A binder to this site on the Mycobacterium polyketide cyclase had to cover hydrophobic side chains on a helix and prolines in the neighbouring loops, while also accommodating the aspartates and lysine that lie among them. Variants of a helical, 75-residue minibinder were compared on this mixed surface, each made from the running best and judged against it. All structures and binding effects described here were predicted, and none was measured.

Target sequence: MPTFTVTKRLAAPPDAVWAVLADFGNVDWIPGPSDVRVEGAGPGMRRFIAASTEKPVIETLIWIKPDERALSYEIANNPMPVSRFVAVNTVTDSADAPGESTVVWDIDYEPIGDDAAARDAMESVYGLMAGWVQDFARARSPK

Starting binder sequence: STVEEDVDFNLKGAGVSEDDRRKIVDYLKTLDVMELKASELLSKTMAHNESMGKFTTKEIEAYAANTLLTVIYHR

Here is the predicted structure of the unmutated complex.
């Protein structure tokens, strides 16, 4: 089972970053008008991204562990070239940069076609996502 | 639907003017979208969106991300 890890340093406190990610039904951190529909709450809940289209991206929360600042989710109708995508997302302190966070996505996936192309797509998309999460978390952080 | 039609549809939903949507789609037609690596497609579309001088940094990124994912979905 191929795995891929995205690790990003965010210039925002861990509790602020976690608050953004843990609020699974709120995707206001994604720039532009939100096109999301949410079903359920807690584990098993789904967010339908691009909800008004014919084939929304469906993300299902598998588990959430607030004490560990960790959650897991899967993506169906994934626009990236993968047939299976399950992520474990963790937020930790950046030990050498107080007030900053280290965010990790550990991804269990199956590539469709070329694996290097799948990894390039995942890195590109998650690089943008990390910056959006950072900016949203910073905008909402008390000083 | 084609990549171009889907990109146009999504940009219209985001409130992008017809003229700006046309410029974005016309640029996309100049690229070998089915062969470019994801990172290269993202870089080129971000640079073009920036060069249009009409979008915030977040809009530049969001529209490029949407283009990337649309292209990948059609491959």
């Amino acid at each position: 089972m191929p795995t891929f890890t995205v690790t990003k340093r965010l210039a925002a406190p861990p509790d602020a970053v976690w608050a953004v990610l843990a609020d699974f039904g709120n995707v206001d951190w994604i720039p532009g008008p939100s096109d999301v529909r949410v079903e359920g709450a807690g584990p098993g809940m789904r967010r339908f991204i691009a909800a008004s289209t014919e084939k929304p991206v469906i993300e299902t929360l598998i588990w959430i562990k607030p004490d560990e600042r960790a959650l897991s989710y899967e993506i169906a109708n994934n626009p990236m070239p993968v047939s299976r995508f399950v992520a474990v997302n963790t937020v930790t302190d950046s030990a050498d940069a107080p007030g900053e966070s280290t965010v990790v996505w550990d991804i269990d996936y199956e590539p469709i076609g070329d694996d290097a192309a799948a990894r390039d797509a995942m890195e590109s998309v998650y690089g943008l996502m990390a910056g959006w999460v950072q900016d949203f978390a910073r905008a909402r952080s008390p000083k | 639907s084609t990549v171009e039609e889907d990109v146009d549809f999504n940009l219209k939903g985001a409130g992008v003017s017809e003229d700006d949507r046309r410029k974005i789609v016309d640029y996309l037609k100049t690229l070998d979208v089915m062969e470019l690596k994801a990172s290269e497609l993202l870089s080129k579309t971000m640079a073009h969106n920036e060069s249009m001088g009409k979008f915030t940094t977040k809009e530049i990124e969001a529209y490029a991300a949407n283009t990337l994912l649309t292209v990948i979905y059609h491959r």

The first design carried Y73L in helix 4 of the binder, where Tyr73 lay against the target's Lys55 and formed a hydrogen bond with it. This variant underperformed the starting design in silico. Leu73 rested on the target's Pro79 instead, which suggested that a purely nonpolar contact there did not make up for the reach and hydrogen bonding of tyrosine.

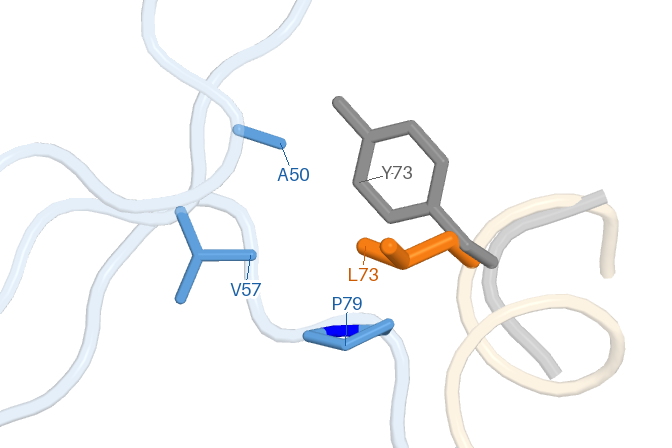
Y73L near target Ala50, Val57 and Pro79, with the old binder laid onto the new pose, the old side chain in gray, the new one in orange and target residues in blue. Throughout, dashed lines are the polar contacts of just the one model drawn; the text counts only contacts that most of the models share.

K37G removed the side chain of binder Lys37, a loop residue just before helix 3 that only grazed the target's Asp120. The design underperformed by a wide margin in silico, and no reliable bound arrangement was predicted. So slight a contact did not explain the size of the loss, although glycine may have loosened the loop leading into the helix.

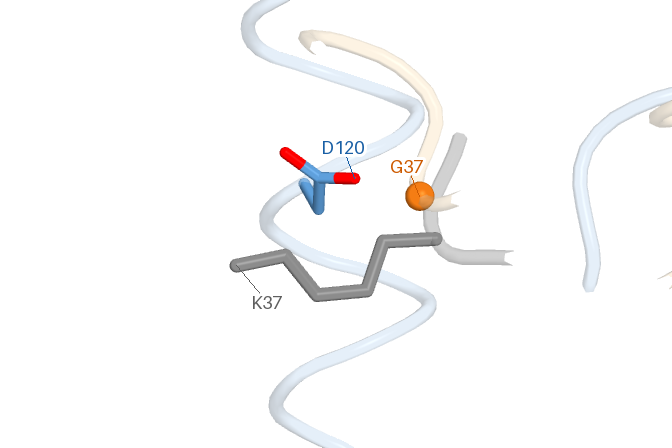
The K37G mutation beside target Asp120.

A65R + I72D placed two charges on helix 4. Binder Ala65 had made marginal contact with the target's Leu128 and Trp132, while Ile72 had rested against its Met80 and Pro81. In silico, the pair greatly underperformed the running best, and the binder could not be placed with confidence. Both charges would have faced nonpolar groups, where shedding water is costly, but their separate effects were unresolved.

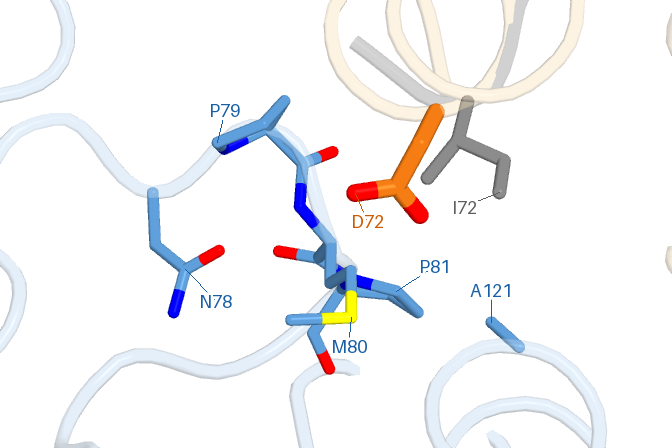
I72D laid onto the earlier design's pose, near target Pro79, Met80, Pro81 and Ala121.

In helix 3, L42R + M46R replaced binder Leu42, which sat against the target's Ser124 and Leu128, and Met46, which brushed Leu128. The result underperformed in silico and gave no dependable model of the complex. Two arginines were probably a poor cover for the hydrophobic Leu128, though the loss could not be assigned to either one.

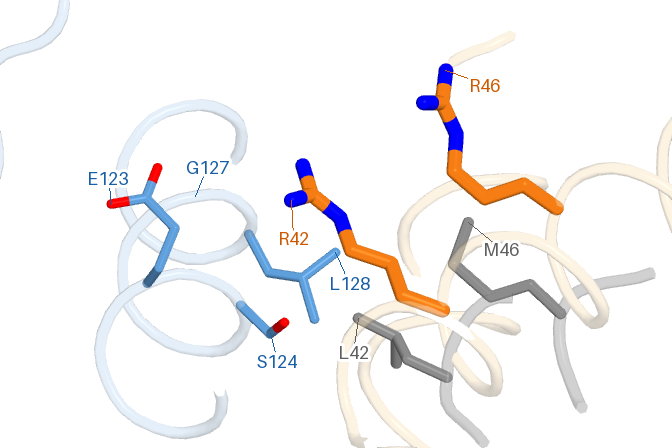
L42R + M46R opposite target Glu123, Ser124, Gly127 and Leu128.

A14F + L42W introduced two aromatic rings. Binder Ala14, in helix 1, had lightly touched the target's Pro33, and Leu42 had covered its Ser124 and Leu128. This design underperformed severely in silico, with no trustworthy pose from which to read contacts. One or both rings may have been too bulky to let the helices settle on the target, even though both were hydrophobic.

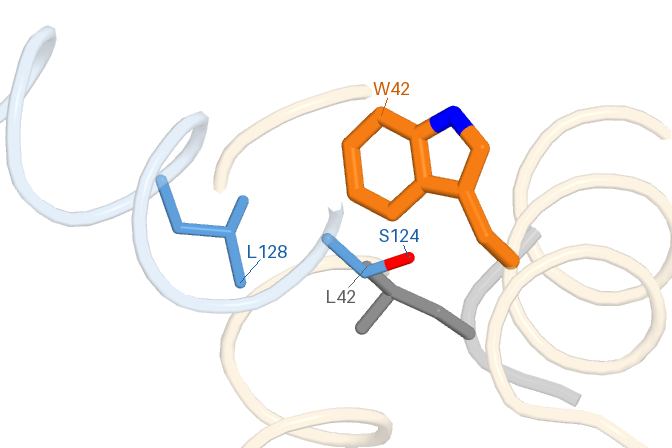
L42W with target Ser124 and Leu128.

K37L exchanged the binder's loop lysine, with its glancing contact to target Asp120, for a branched nonpolar residue. It heavily underperformed the running best in silico, and its placement on the target was uncertain. Because leucine fared like glycine, added flexibility could not account for both results. The position appeared to favor a long polar side chain.

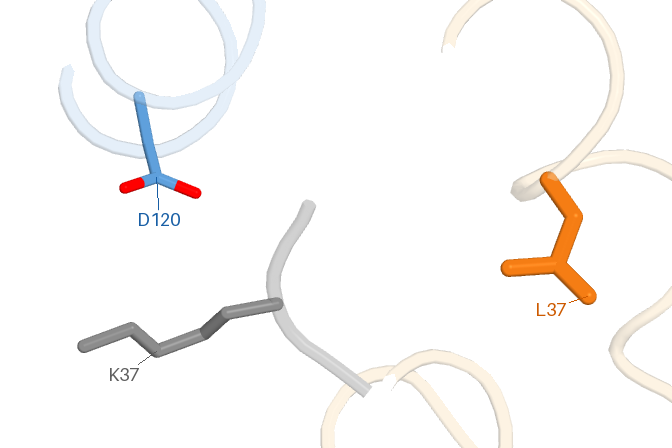
K37L laid onto the earlier design's pose, beside target Asp120.

S39Q + E61G altered two hydrogen-bonding residues of the binder. Ser39, near the start of helix 3, had bonded to the target's Asp120 through both backbone and side chain. Glu61, in helix 4, had lain against target Leu128 and Trp132 and formed a hydrogen bond with the latter. The combination underperformed markedly in silico and yielded no convincing complex. Glutamine may have been too long to reproduce the serine geometry, and glycine had no side chain to offer the tryptophan. Either could have caused the loss.

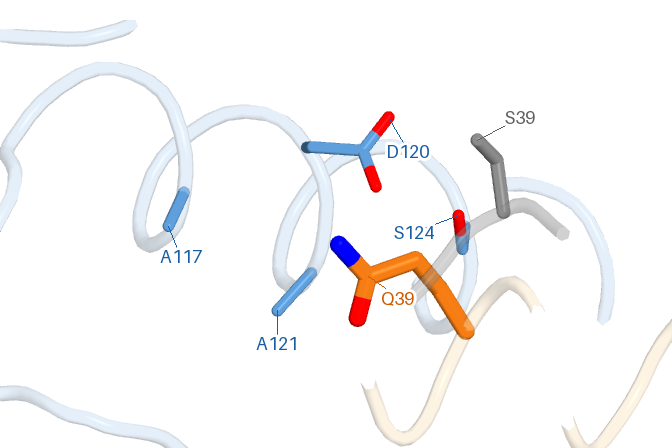
S39Q laid onto the earlier design's pose, with target Ala117, Asp120, Ala121 and Ser124.

K37E reversed the charge of binder Lys37, at the edge of contact with the target's Asp120. The design underperformed the running best in silico. It retained a predicted pose, in which Glu37 lay close to the likewise negative Asp120, so repulsion was a plausible cause. Yet glutamate cost less than glycine or leucine, suggesting that a polar side chain mattered in this loop apart from the sign of its charge.

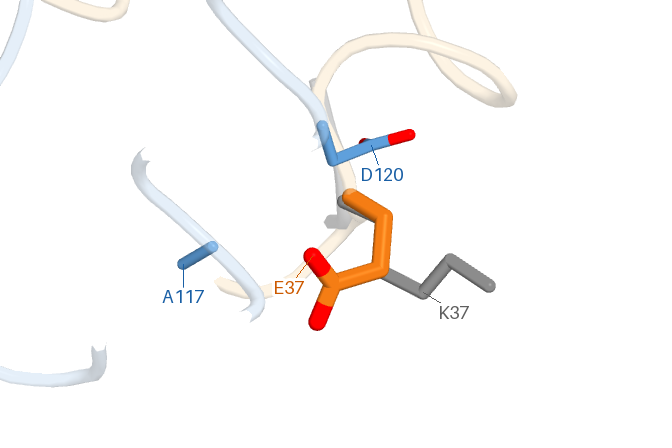
K37E near target Ala117 and Asp120.

L68P changed binder Leu68, a helix 4 residue in faint contact with the target's Ser124 and Val125. In silico it underperformed by a large margin, leaving the binding mode undefined. Proline lacks the backbone amide hydrogen that a helix needs, so distortion of helix 4 was a likelier explanation than the loss of those light contacts.

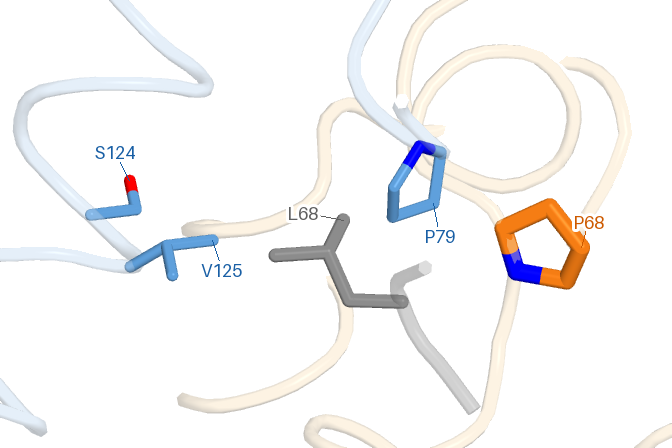
L68P laid onto the earlier design's pose, with target Pro79, Ser124 and Val125.

A38W + L69M involved helices 3 and 4. Binder Ala38 had fitted against the target's Asp120 and Ala121, with a backbone hydrogen bond to Asp120, and Leu69 had leaned on target Pro79. The design strongly underperformed in silico and produced no credible pose. Tryptophan may have crowded the close approach of helix 3, although a contribution from methionine could not be excluded. The starting design remained the running best.

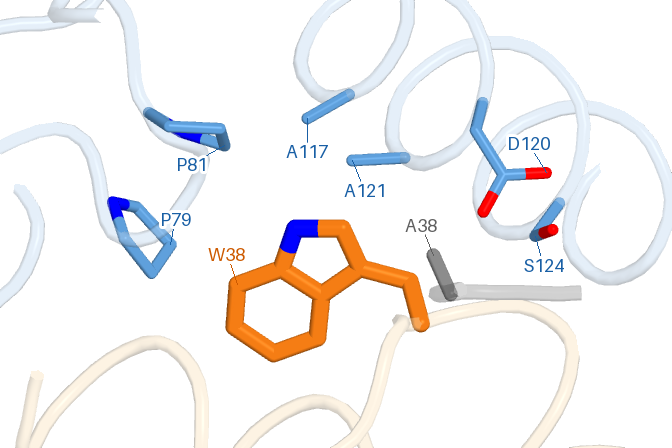
A38W among target Pro79, Pro81, Ala117, Asp120, Ala121 and Ser124.

N49L replaced binder Asn49, a helix 3 residue with no persistent contact to the target. This design outperformed the start by a wide margin in silico and became the running best. Leu49 made no steady contact either, so the contacts at this position did not explain the gain. Leucine favors helices more than asparagine does, and it may have stabilized the binder's own fold.

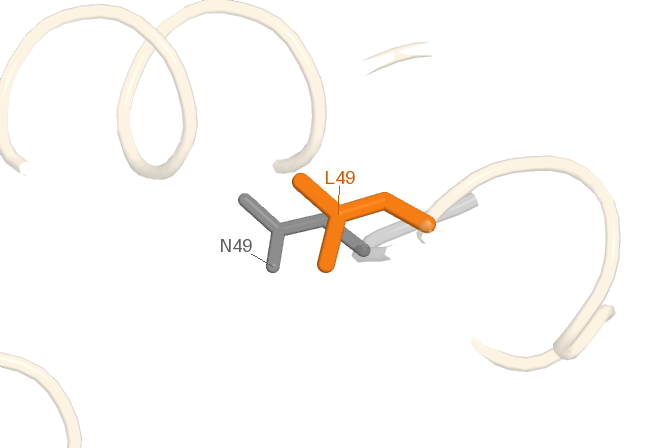
N49L, with no target residue close enough to be drawn.

On the Leu49 background, E61K + L69N changed two helix 4 residues: Glu61, which contacted target Leu128 and hydrogen-bonded to Trp132, and Leu69, which met target Pro79. The pair underperformed sharply in silico, and no bound geometry could be assigned reliably. A lysine side chain cannot accept a hydrogen bond from tryptophan, and asparagine offers little nonpolar surface to proline, so both mutations were plausible contributors.

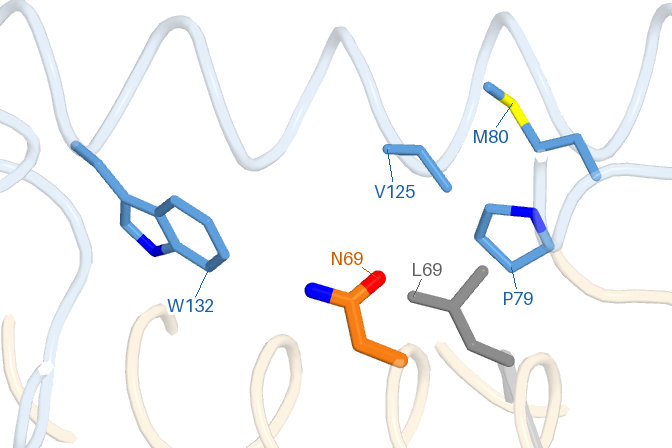
L69N with target Pro79, Met80, Val125 and Trp132.

A65L enlarged binder Ala65 in helix 4, which in the running best lay against the target's Trp132. The design outperformed in silico, and the mutation was carried forward with N49L. Leu65 kept the Trp132 contact and also reached target Val125 and Leu128. The larger nonpolar side chain probably filled space that alanine had left open over this hydrophobic patch.

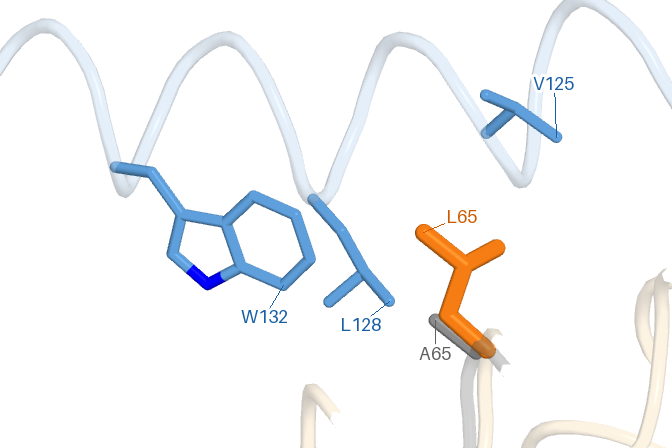
A65L facing target Val125, Leu128 and Trp132.

G13A added a methyl group to binder Gly13, a helix 1 residue that did not steadily engage the target. The design roughly matched the running best in silico and was not retained. Ala13 also stayed clear of the target, and any helix stabilization it offered did not show in the predicted binding.

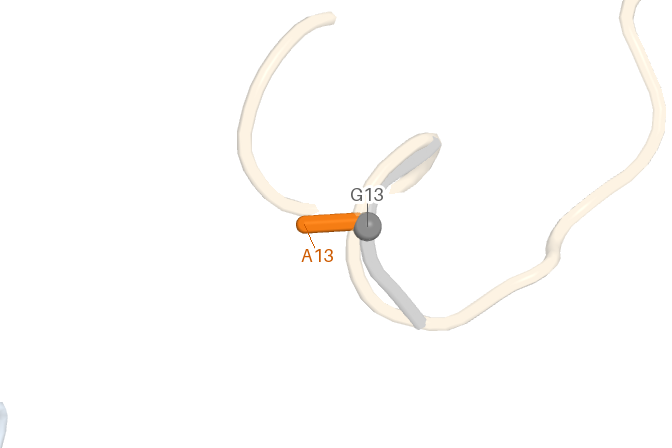
G13A, with no target residue near enough to appear.

I72L + Y73R changed adjacent residues near the end of helix 4. In the running best, binder Ile72 contacted the target's Met80 and Pro81, and Tyr73 now lay against its Thr53. Together the mutations outperformed that design in silico, and both were kept. Leu72 only skimmed target Pro79, Met80, Pro81 and Ala121, whereas Arg73 lay along Lys55 and Pro79 and formed a hydrogen bond with the backbone of Asn77. Binder Leu42 also regained contact with target Ser124. These interactions may have outweighed the repulsion between Arg73 and Lys55, but neither mutation was tested alone.

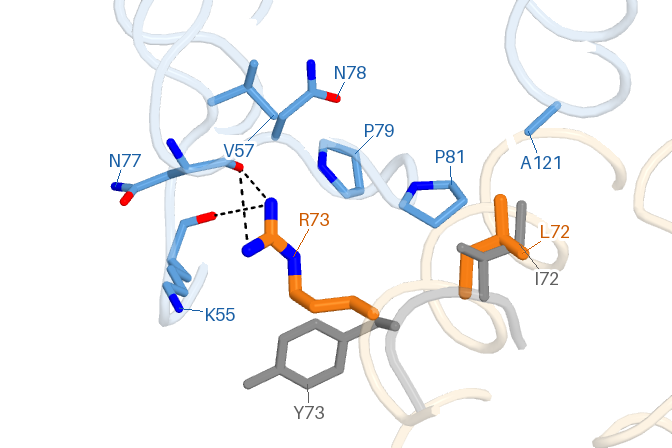
I72L + Y73R near target Lys55, Asn77, Pro79, Pro81 and Ala121.

A38M lengthened binder Ala38, which touched the target's Ala121 and bonded to Asp120 through its backbone. The variant underperformed in silico and was set aside. Met38 preserved both interactions, and binder Leu72 even settled onto target Mέt80, so the contacts did not account for the decline. A preference for a small residue at the start of helix 3 would fit both this result and the design containing A38W.

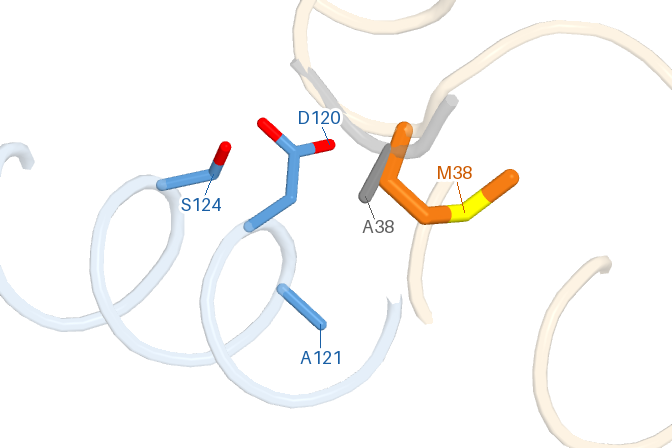
A38M with target Asp120, Ala121 and Ser124.

E50K reversed the charge of binder Glu50, a helix 3 residue without lasting target contact. In silico the design performed about as well as the running best, which stayed unchanged. Lys50 found no steady partner on the target either, consistent with a position that tolerated either charge.

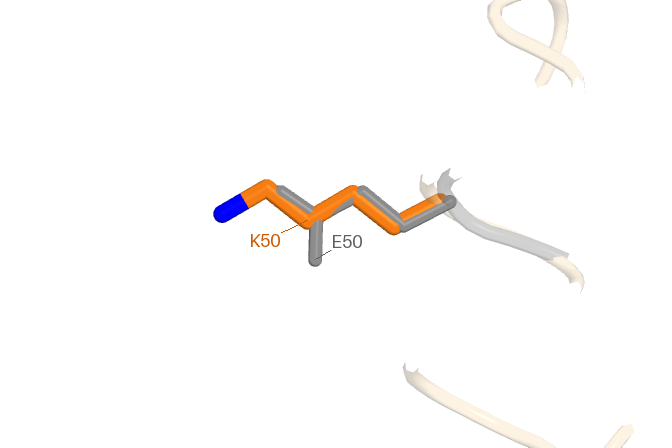
E50K, with no target residue within drawing range.

L65M substituted a more flexible hydrophobic residue for binder Leu65, which covered the target's Val125, Leu128 and Trp132. The design was on a par with the running best in silico, and leucine was retained. Met65 reached the same target residues, suggesting that this patch required nonpolar bulk of about this size more than one exact shape.

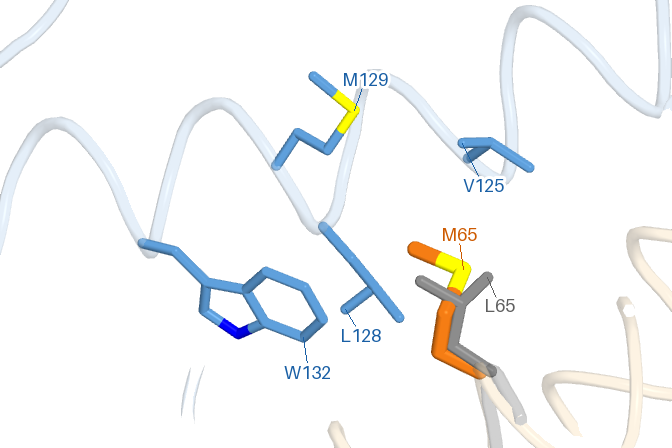
L65M facing target Val125, Leu128, Met129 and Trp132.

The best design overall carried N49L + A65L + I72L + Y73R. It far outperformed the starting design in silico, and its interface was predicted with confidence.

Final binder sequence: STVEEDVDFNLKGAGVSEDDRRKIVDYLKTLDVMELKASELLSKTMAHLESMGKFTTKEIEAYALNTLLTVLRHR

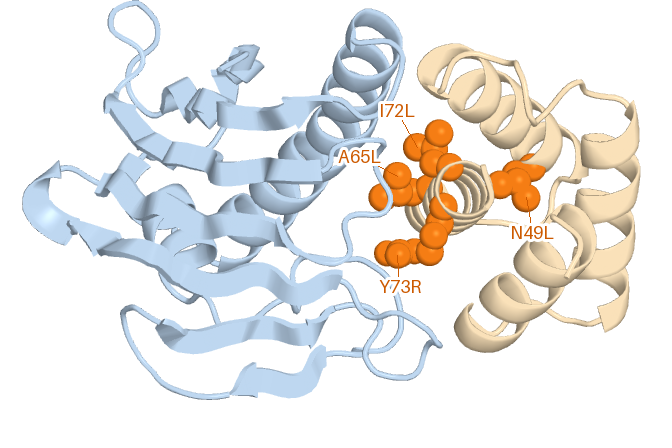
The whole final complex, with the target in pale blue, the binder in pale orange and the side chains that differ from the start as orange spheres.

Taken together, the predictions favored a binder that covered the target's hydrophobic helix face with medium-sized nonpolar side chains. Leucine or methionine at binder position 65 spanned target Val125, Leu128 and Trp132, flanked by binder Leu42 on Ser124 and Leu128 and by binder Leu69 on Pro79. Polar interactions bordered this core. At one edge, the binder's small Ala38 and Ser39 hydrogen-bonded to target Asp120, with lysine the preferred residue among those tried at position 37. At another, binder Glu61 bonded to target Trp132, while Lys58, which was never varied, contacted target Pro31 and Trp132 and formed a salt bridge with Asp135. Near the end of helix 4, the predictions favored Leu72 paired with Arg73, whose long polar side chain reached the backbone of target Asn77. They also strongly favored leucine at binder position 49, despite its lack of steady target contact.

The predictions disfavored glycine, leucine or glutamate at binder position 37, methionine at 38, proline at 68 and leucine at 73. With less certainty, because the mutations came in pairs, they also argued against new charged or polar residues facing the hydrophobic surface, tryptophan at 38 or 42, and replacement of the hydrogen-bonding side chains at 39 and 61.